A glycine sat in a surface loop of our target, offering a stretch of bare backbone with no side chain to get in a binder's way. The protein around it was a glycosyltransferase from Bacteroidota, possibly just one domain of it, and the binder we are going to follow was a nanobody. Every structure and every binding effect you will hear about was predicted by computer, and nothing was measured.

Here is the target: MVDEALIIFIKNPVKGLVKTRLAKDIGEEQALAVYHKLLHHTREVALQVHAARYLFYADDSNYNDEWLASYFTKYCQQGDNLGSKMHHAFETVFGAGHSKAIIIGADCPSVTASHLNDACRQLDDYDVVIGPATDGGYYLLGMSALYPALFEQKSWSKPVLLEETKATCGNLGLSYYLLPTLTDIDDKDDLEREKPGWLR

And here is the starting nanobody: QVQLQESGGGLVQAGGSLRLSCAASGSTSSIYRMGWYRQAPGKEREFVAGINRRGITWYADSVKGRFTISRDNDTVYLQMNSLKPEDTAVYYCAAGVVRSPYGLTPFDYWGQGTQVTVSS

A model of the two together, with the target as the first chain:
């Protein structure tokens, strides 16, 4: 068993149910197309990471999609909010015997395997690794042991999330390492600012 | 089993310096990190600084730039410069030997504390 676990949170790509804020600006069909491209990018990056890969669906798991079960262990997200869902996912992979775990979503077109592999390396030396997002949250969180306080009383999807997470680390005496800041795609402005040709 | 003994506390005027030491004994080969916490009267114990076996250091925001943690084998030091009355507290050495999947802190063993008093 490899020491590293990569947790990936996704939704099934269903028109009208994904990228709904983006869809208000560019329509549901084009928002779905963007989401498909983000899923493809995330899947290709994940396949280049030397880790056990765990895919958690926000809805029902799907064994007939492009996330081949030979490469991805599949679960449904469990919990009442994003924090409890992430807590459950980390608990699952640490319970399976991994000594290091990182989590990503499927919203960051500029994340690379180098970022993910670096995150795993830094967990040899740091308790926590964080990939900051330009919106004040994070695109990646990793830890070398389960720290439930990282998932408690957080302002999910708000610009203060990164600072709250750093404060939790400070209060607990946890060391943390910051990866380069990247942008998640949530609305039309994010899409225009990011401008990777393949995403459009 | 790990025992921790702090020393170097005392009374100092604001702006002054102190150096705390913490000697670890017992099963010290299992220690992967050491650190300092402090507790002022009527307040919760708070993290100050940490160091691991690879020499990585980290600090609470309130002391960053003024305090320096260092290690020599099983002894950890806290150099405290530019001391303020707000730094008055009992300072506790701590050591982590286990990564607990259910722990709330990364430290398992604690010293008995040394008093630091900063007069204005």
């Amino acid at each position: 068993m490899v020491d590293e676990a990569l947790i990936i949170f996704i939704k099934n790509p269903v028109k009208g149910l994904v990228k709904t804020r983006l869809a208000k600006d560019i329509g549901e069909e084009q928002a779905l197309a963007v989401y498909h491209k983000l899923l493809h990018h995330t899947r290709e990056v994940a396949l280049q990471v030397h880790a056990a890969r765990y895919l958690f669906y926000a809805d029902d798991s799907n064994y007939n999609d492009e996330w081949l079960a030979s490469y991805f262990t599949k679960y449904c997200q469990q919990g009442d909010n994003l924090g409890s869902k992430m807590h459950h996912a980390f608990e699952t992979v640490f319970g399976a015997g991994h000594s290091k775990a990182i989590i990503i979503g499927a919203d960051c077109p500029s994340v690379t395997a180098s970022h993910l592999n670096d995150a795993c390396r830094q967990l040899d030396d740091y308790d926590v690794v964080i990939g900051p997002a330009t919106d004040g949250g994070y695109y990646l969180l990793g830890m070398s042991a389960l720290y439930p306080a990282l998932f408690e009383q957080k302002s999910w999807s708000k610009p203060v999330l990164l600072e709250e997470t750093k404060a939790t680390c400070g209060n607990l005496g946890l060391s943390y390492y910051l990866l380069p800041t990247l942008t998640d795609i949530d609305d039309k402005d994010d899409l225009e600012r990011e401008k990777p040709g393949w995403l459009r | 089993q790990v025992q921790l003994q702090e020393s170097g506390g005392g009374l100092v005027q604001a702006g002054g310096s102190l150096r705390l030491s913490c000697a670890a004994s017992g099963s010290t080969s299992s220690i992967y990190r050491m650190g300092w916490y402090r507790q002022a009267p009527g307040k919760e114990r708070e993290f100050v600084a940490g160091i691991n076996r690879r020499g990585i250091t980290w600090y609470a925001d309130s002391v960053k730039g003024r305090f320096t943690i260092s290690r020599d084998n099983d002894t950890v030091y806290l150099q405290m410069n530019s001391l303020k009355p707000e730094d008055t507290a009992v300072y506790y050495c701590a050591a982590g030997v286990v990564r607990s999947p259910y722990g709330l802190t990364p430290f398992d063993y604690w010293g008995q504390g040394t008093q630091v008093t900063v007069s204005s």

Residues are numbered straight along each chain, with no antibody numbering scheme. That glycine was the target's G173, and in the starting model the binder gathered around it. Framework residue F47 lay against it, while Y37 hydrogen-bonded to the backbone of the target's L172. From CDR2, W58 bonded to the G173 backbone and covered the target's L174 and S175, and P106 of CDR3 also leaned on L174.

Nearby was an acidic patch. The binder's R33 and R54 formed salt bridges with the target's D127 and D125, respectively. A script chose the replacements, and each mutant was compared with the best design so far, which I will call the template.

We began in CDR3 with L104M and F107L together. L104 had only brushed the target's L172, and F107 had only brushed G173. This mutant ranked lower, so the template stood. The methionine settled against the target's P148 and the binder's R33 gained a bond to the G173 backbone, but L107 found no lasting partner. Losing the ring beside the glycine may have been the cost, though the two changes could not be separated.

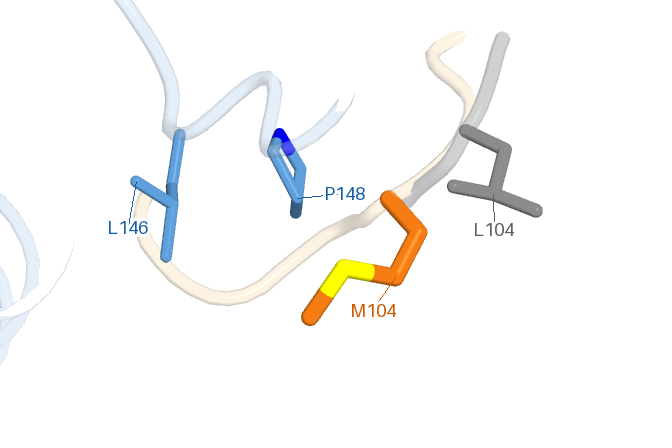
L104M near the target's L146 and P148, with the old binder laid onto the new pose, the old side chain in gray, the new in orange and target residues in blue. These views use one predicted model apiece and draw its polar contacts as dashes; some don't hold up in repeat predictions, and the text doesn't count them.

Next came N52D, in CDR2, where the asparagine had hydrogen-bonded to the backbone of the target's D125. The replacement was expected to hurt badly, and it was dropped. The nanobody could no longer be placed reliably on the target. Aspartate has nearly the same shape as asparagine, but it lacks the amide's hydrogen-bond donor and brings a negative charge, probably a poor match for an acidic patch.

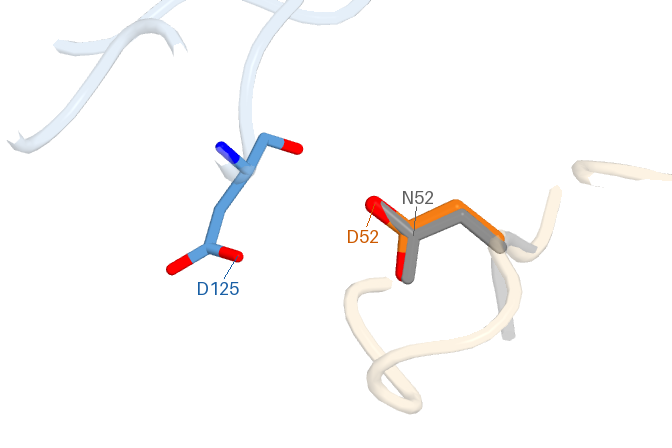
N52D beside the target's D125, with the mutant laid onto the earlier design's pose.

L104P changed, by itself, the leucine that grazed the target's L172. The ranking hardly moved, and we stayed with leucine. Proline grazed the same residue, and the binder's R33 picked up a hydrogen bond to the target's Y147. Apparently the leucine had contributed little, and the loop could accept a more rigid backbone here.

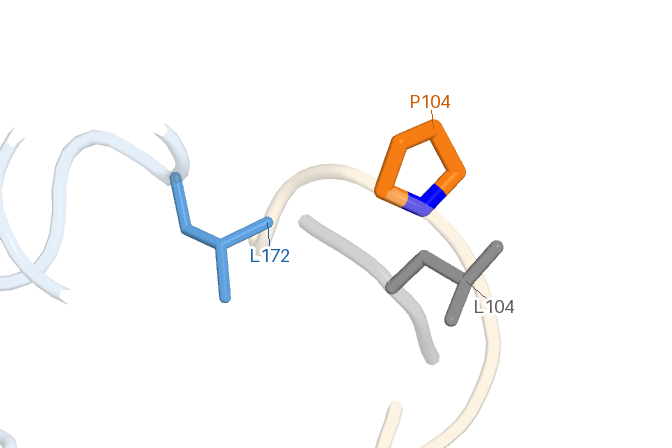
L104P and the target's L172.

With F107W we returned to the phenylalanine that lightly touched the target's G173. The mutant ranked higher and became the template. Tryptophan lay against the glycine and hydrogen-bonded to the backbone of the target's L172, while the binder's Y102 gained a bond to the backbone of the target's G95. An indole offers both a broad flat face and an NH donor, which plausibly suited such exposed backbone.

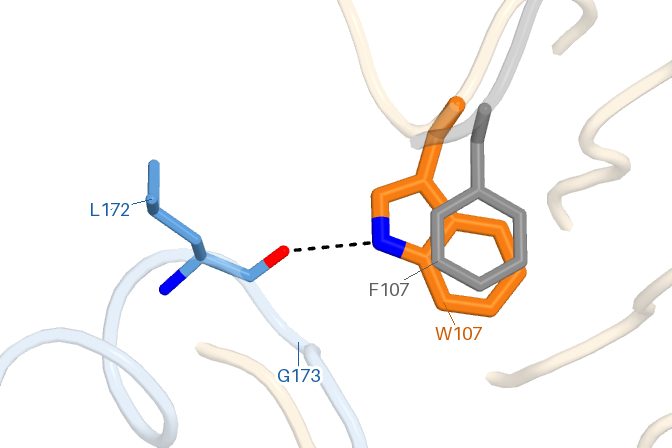
F107W with the target's L172 and G173.

W58L and G103L then arrived as a pair. W58 had been bonded to the target's G173 and spread over that loop through S175, whereas G103, in CDR3, just reached the target's L146. Together they ranked far lower and were discarded. No trustworthy pose emerged. Leucine could supply neither the ring nor the donor of tryptophan, but a side chain at 103 might also have strained CDR3, so the blame remained uncertain.

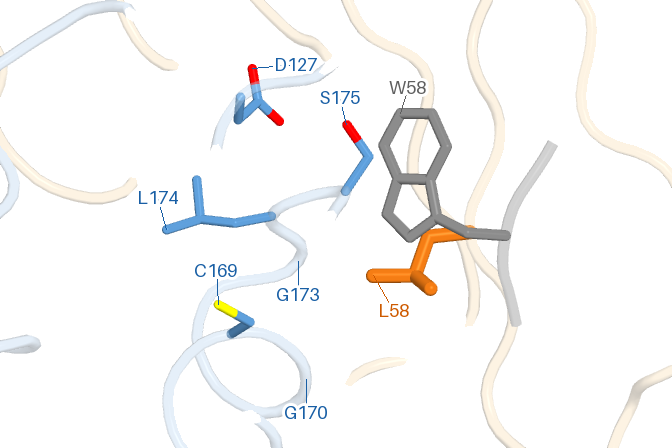
W58L among target residues including D127, G173, L174 and S175.

W58Y put a different aromatic residue in place of that same tryptophan over the target's G173, L174 and S175. It was expected to hurt a great deal, and W58 stayed. Curiously, tyrosine kept both the hydrogen bond and the packing. The losses were over in CDR3, where P101 gave up a backbone-to-backbone bond with the target's L146, and Y102 its bond to G95. Perhaps the smaller ring seated the whole binder differently, since the local contacts did not explain the drop.

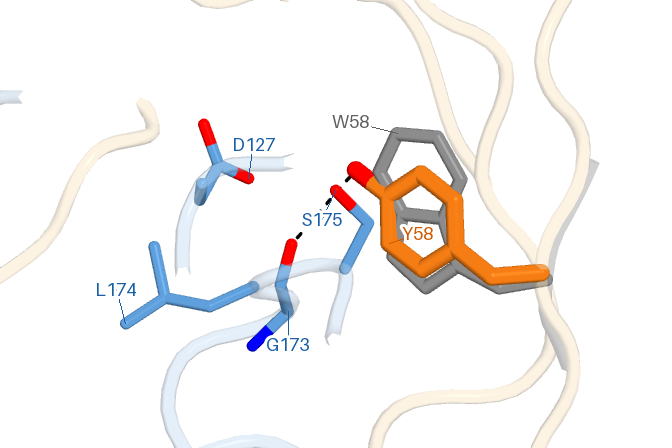
W58Y with the target's D127, G173, L174 and S175.

Now consider R99N, in CDR3, at an arginine that had hydrogen-bonded to the target's S144. This one ranked well below the template, by a large margin, and was set aside. Asparagine held no stable contact, and the nanobody shifted on the target. A much shorter, uncharged side chain probably could not span the gap or support the loop as arginine had.

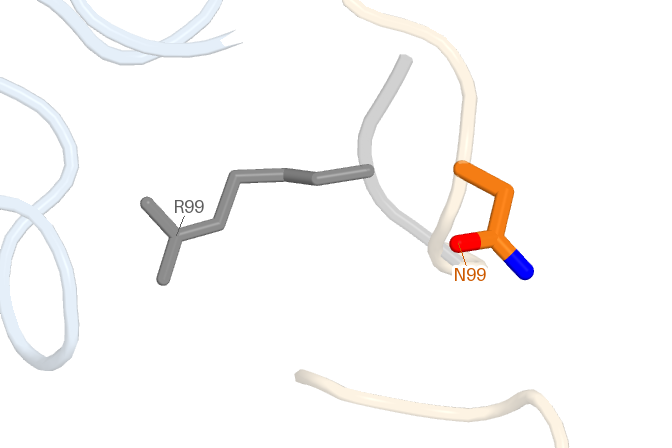
R99N, with the old binder laid onto the new pose and no target residue near enough to draw.

The following mutant combined I56L with L104H. In this template, I56 of CDR2 rested on the target's Y126, and L104 had no consistent partner. The pair was expected to help, and both were carried forward. Leucine still rested on Y126, histidine now lay against the target's Y147, and the binder's R54 added packing with the target's D124. Giving an idle position a ring to set against a tyrosine was one plausible gain, but neither replacement was tested alone.

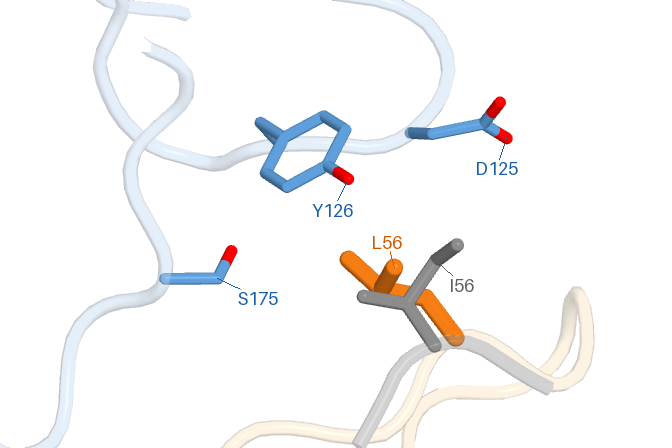
I56L with the target's D125, Y126 and S175.

L56K and G103K introduced lysines where leucine had lain on the target's Y126 and glycine had skimmed L146. That combination ranked lower, and the template was unchanged. K56 kept the packing and even hydrogen-bonded to Y126, while K103 only grazed the target's L146 and Y147. The new bond may not have repaid the cost of confining a flexible, charged side chain, or the loop may have needed its glycine.

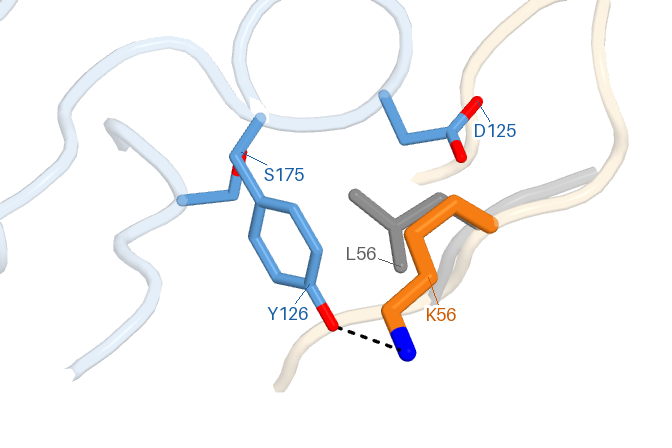
L56K with the target's D125, Y126 and S175.

P101Q concerned the CDR3 proline that sat against the target's F94 and shared a backbone hydrogen bond with L146. Glutamine was expected to hurt, so proline remained. The new side chain scarcely reached F94 and the backbone bond disappeared, although the binder's Y102 now leaned on L146. A long polar side chain seemed ill suited to this close, hydrophobic spot.

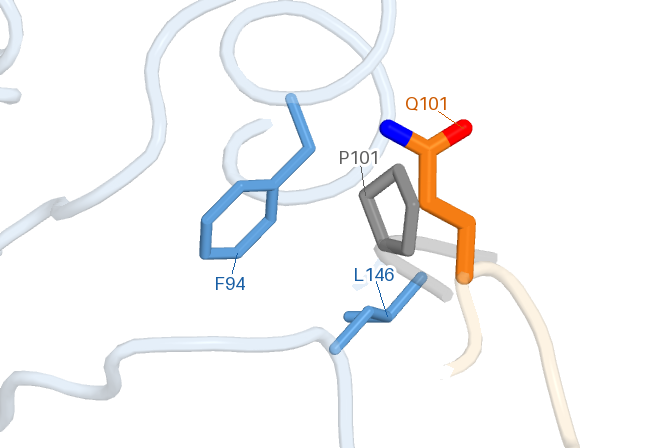
P101Q with the target's F94 and L146.

One step back along the loop, S100A replaced a serine in glancing contact with the target's A145 and L146. We saw essentially no change in rank, and kept the serine. Alanine made no persistent contact, which suggested that the hydroxyl had been doing little for the interface.

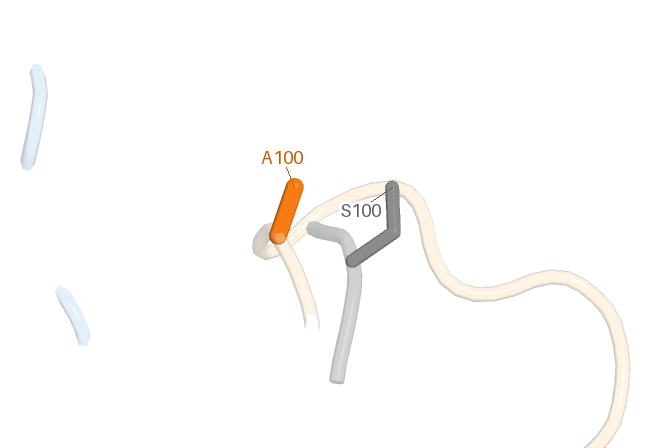
S100A, with no target residue close enough to be shown.

W58H and W107N were made together. The first tryptophan had bonded to the backbone of the target's G173 and covered L174 and S175, and the second had bonded to the backbone of L172. Down went the ranking, steeply, and neither was kept. The mutant had no dependable pose. Both new side chains could still donate hydrogen bonds, so I would infer that donors alone were insufficient without the reach and surface of the indoles, at one position or both.

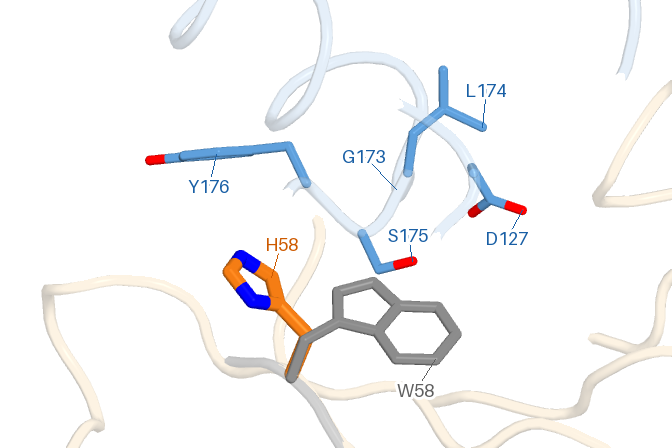
W58H near the target's G173, L174 and S175, with the mutant laid onto the earlier design's pose.

W107F restored the original phenylalanine where tryptophan had been bonding to the target's L172 backbone. The reversal ranked far lower, and the template kept W107. Again the binder could not be positioned with confidence. Phenylalanine has no side-chain donor, which fitted the earlier comparison. Yet the starting design had docked with it, so the intervening changes may have made the binder more reliant on tryptophan.

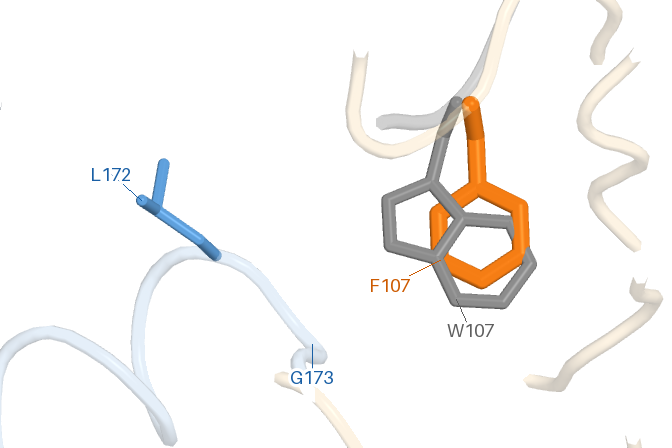
W107F by the target's L172 and G173, with the mutant laid onto the earlier design's pose.

Y32W took us to CDR1, to a tyrosine with no regular contact on the target. This replacement was expected to help, and it went into the template. The larger ring just reached the target's D124, D125 and D127, while the binder's P101 lost its backbone bond to the target's L146. Such faint contacts did not really account for the gain. They did show that a design could lose that bond and still move up.

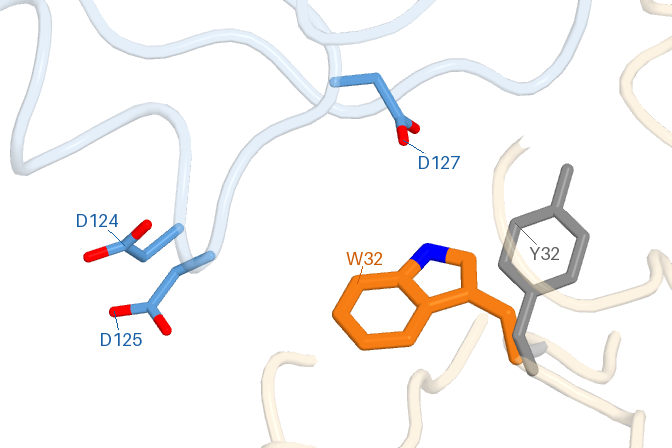
Y32W with the target's D124, D125 and D127.

Then we had Y102L with H104R, both in CDR3. The tyrosine had been resting on the target's G95, and the histidine on A145 and Y147. Ranking higher, this mutant took over as the template. Leucine nestled against the target's E91, F94 and L146, and arginine bonded to the S144 backbone while staying against A145. The binder's P101 also met A145 and recovered its bond to L146. Leucine probably suited the largely hydrophobic patch, and arginine had the length to reach a backbone carbonyl, but the credit belonged to the pair.

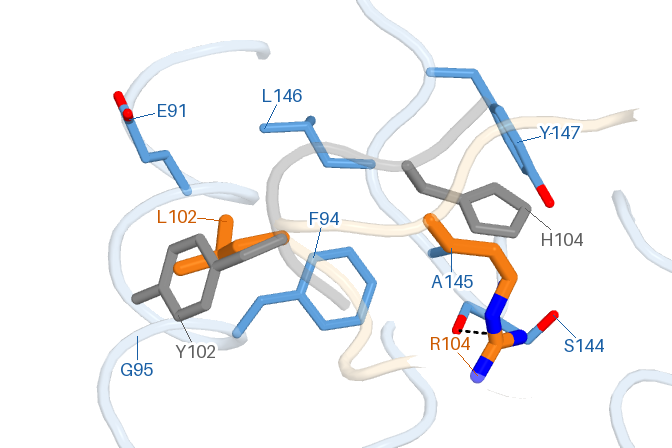
H104R and Y102L among target residues including E91, F94, S144, A145 and L146.

P101A replaced the proline, by now packed against the target's F94 and A145 and bonded to L146. It was expected to make no real difference, and proline stayed. Alanine preserved all those interactions, while the binder's L102 traded the target's L146 for G95. Taken with the glutamine result, this suggested that the position needed something compact and nonpolar, with the proline ring itself being optional.

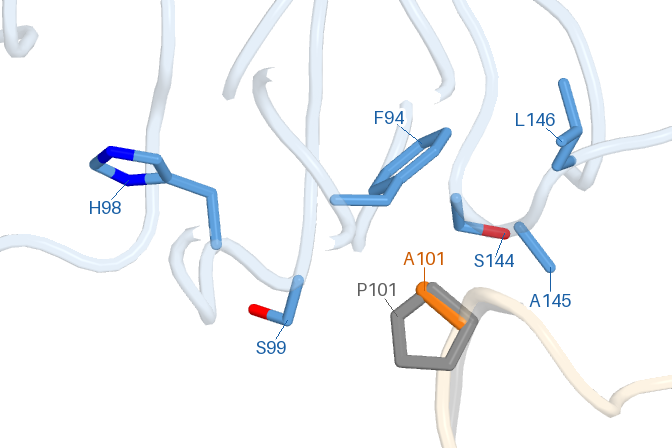
P101A with target residues including F94, A145 and L146.

The best design overall was therefore the template that came from Y102L and H104R. Relative to the start it carried Y32W, I56L, Y102L, L104R and F107W. It ranked far higher than the starting nanobody, and its interface was predicted with confidence.

Here is its sequence: QVQLQESGGGLVQAGGSLRLSCAASGSTSSIWRMGWYRQAPGKEREFVAGINRRGLTWYADSVKGRFTISRDNDTVYLQMNSLKPEDTAVYYCAAGVVRSPLGRTPWDYWGQGTQVTVSS

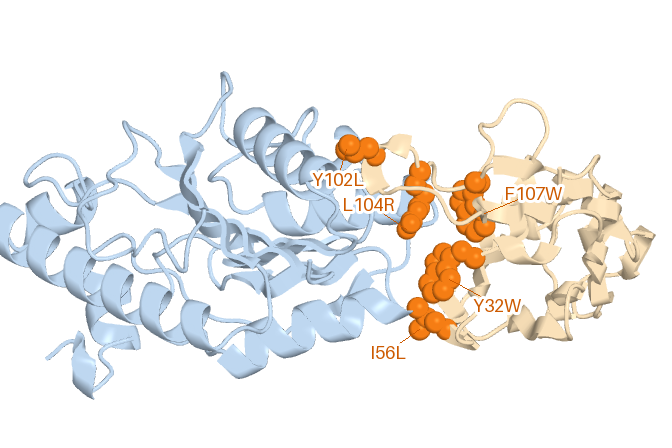
The whole final complex, with the target in pale blue, the binder in pale orange and the side chains that differ from the start as orange spheres.

So what did this target want from a binder? Above all, the predictions favored tryptophans at binder positions 58 and 107, covering the target's loop from L172 to S175 and hydrogen-bonding to its backbone, supported by Y37, F47 and P106. At the target's D124 to D127, the favored design offered arginines at 33 and 54, a neutral amide at 52 and a leucine at 56 against Y126. It also had tryptophan at 32, for reasons that stayed unclear.

In CDR3, the predictions favored keeping R99 and placing a small nonpolar residue at 101 against the target's F94. Leucine at 102 and arginine at 104 were favored as a pair, reaching the target's F94 and the stretch from S144 to L146. The things to avoid were smaller substitutes for either interface tryptophan, an acid at 52, a shortened side chain at 99 and a long polar one at 101. Replacing G103 also called for caution, though it was only ever changed alongside something else.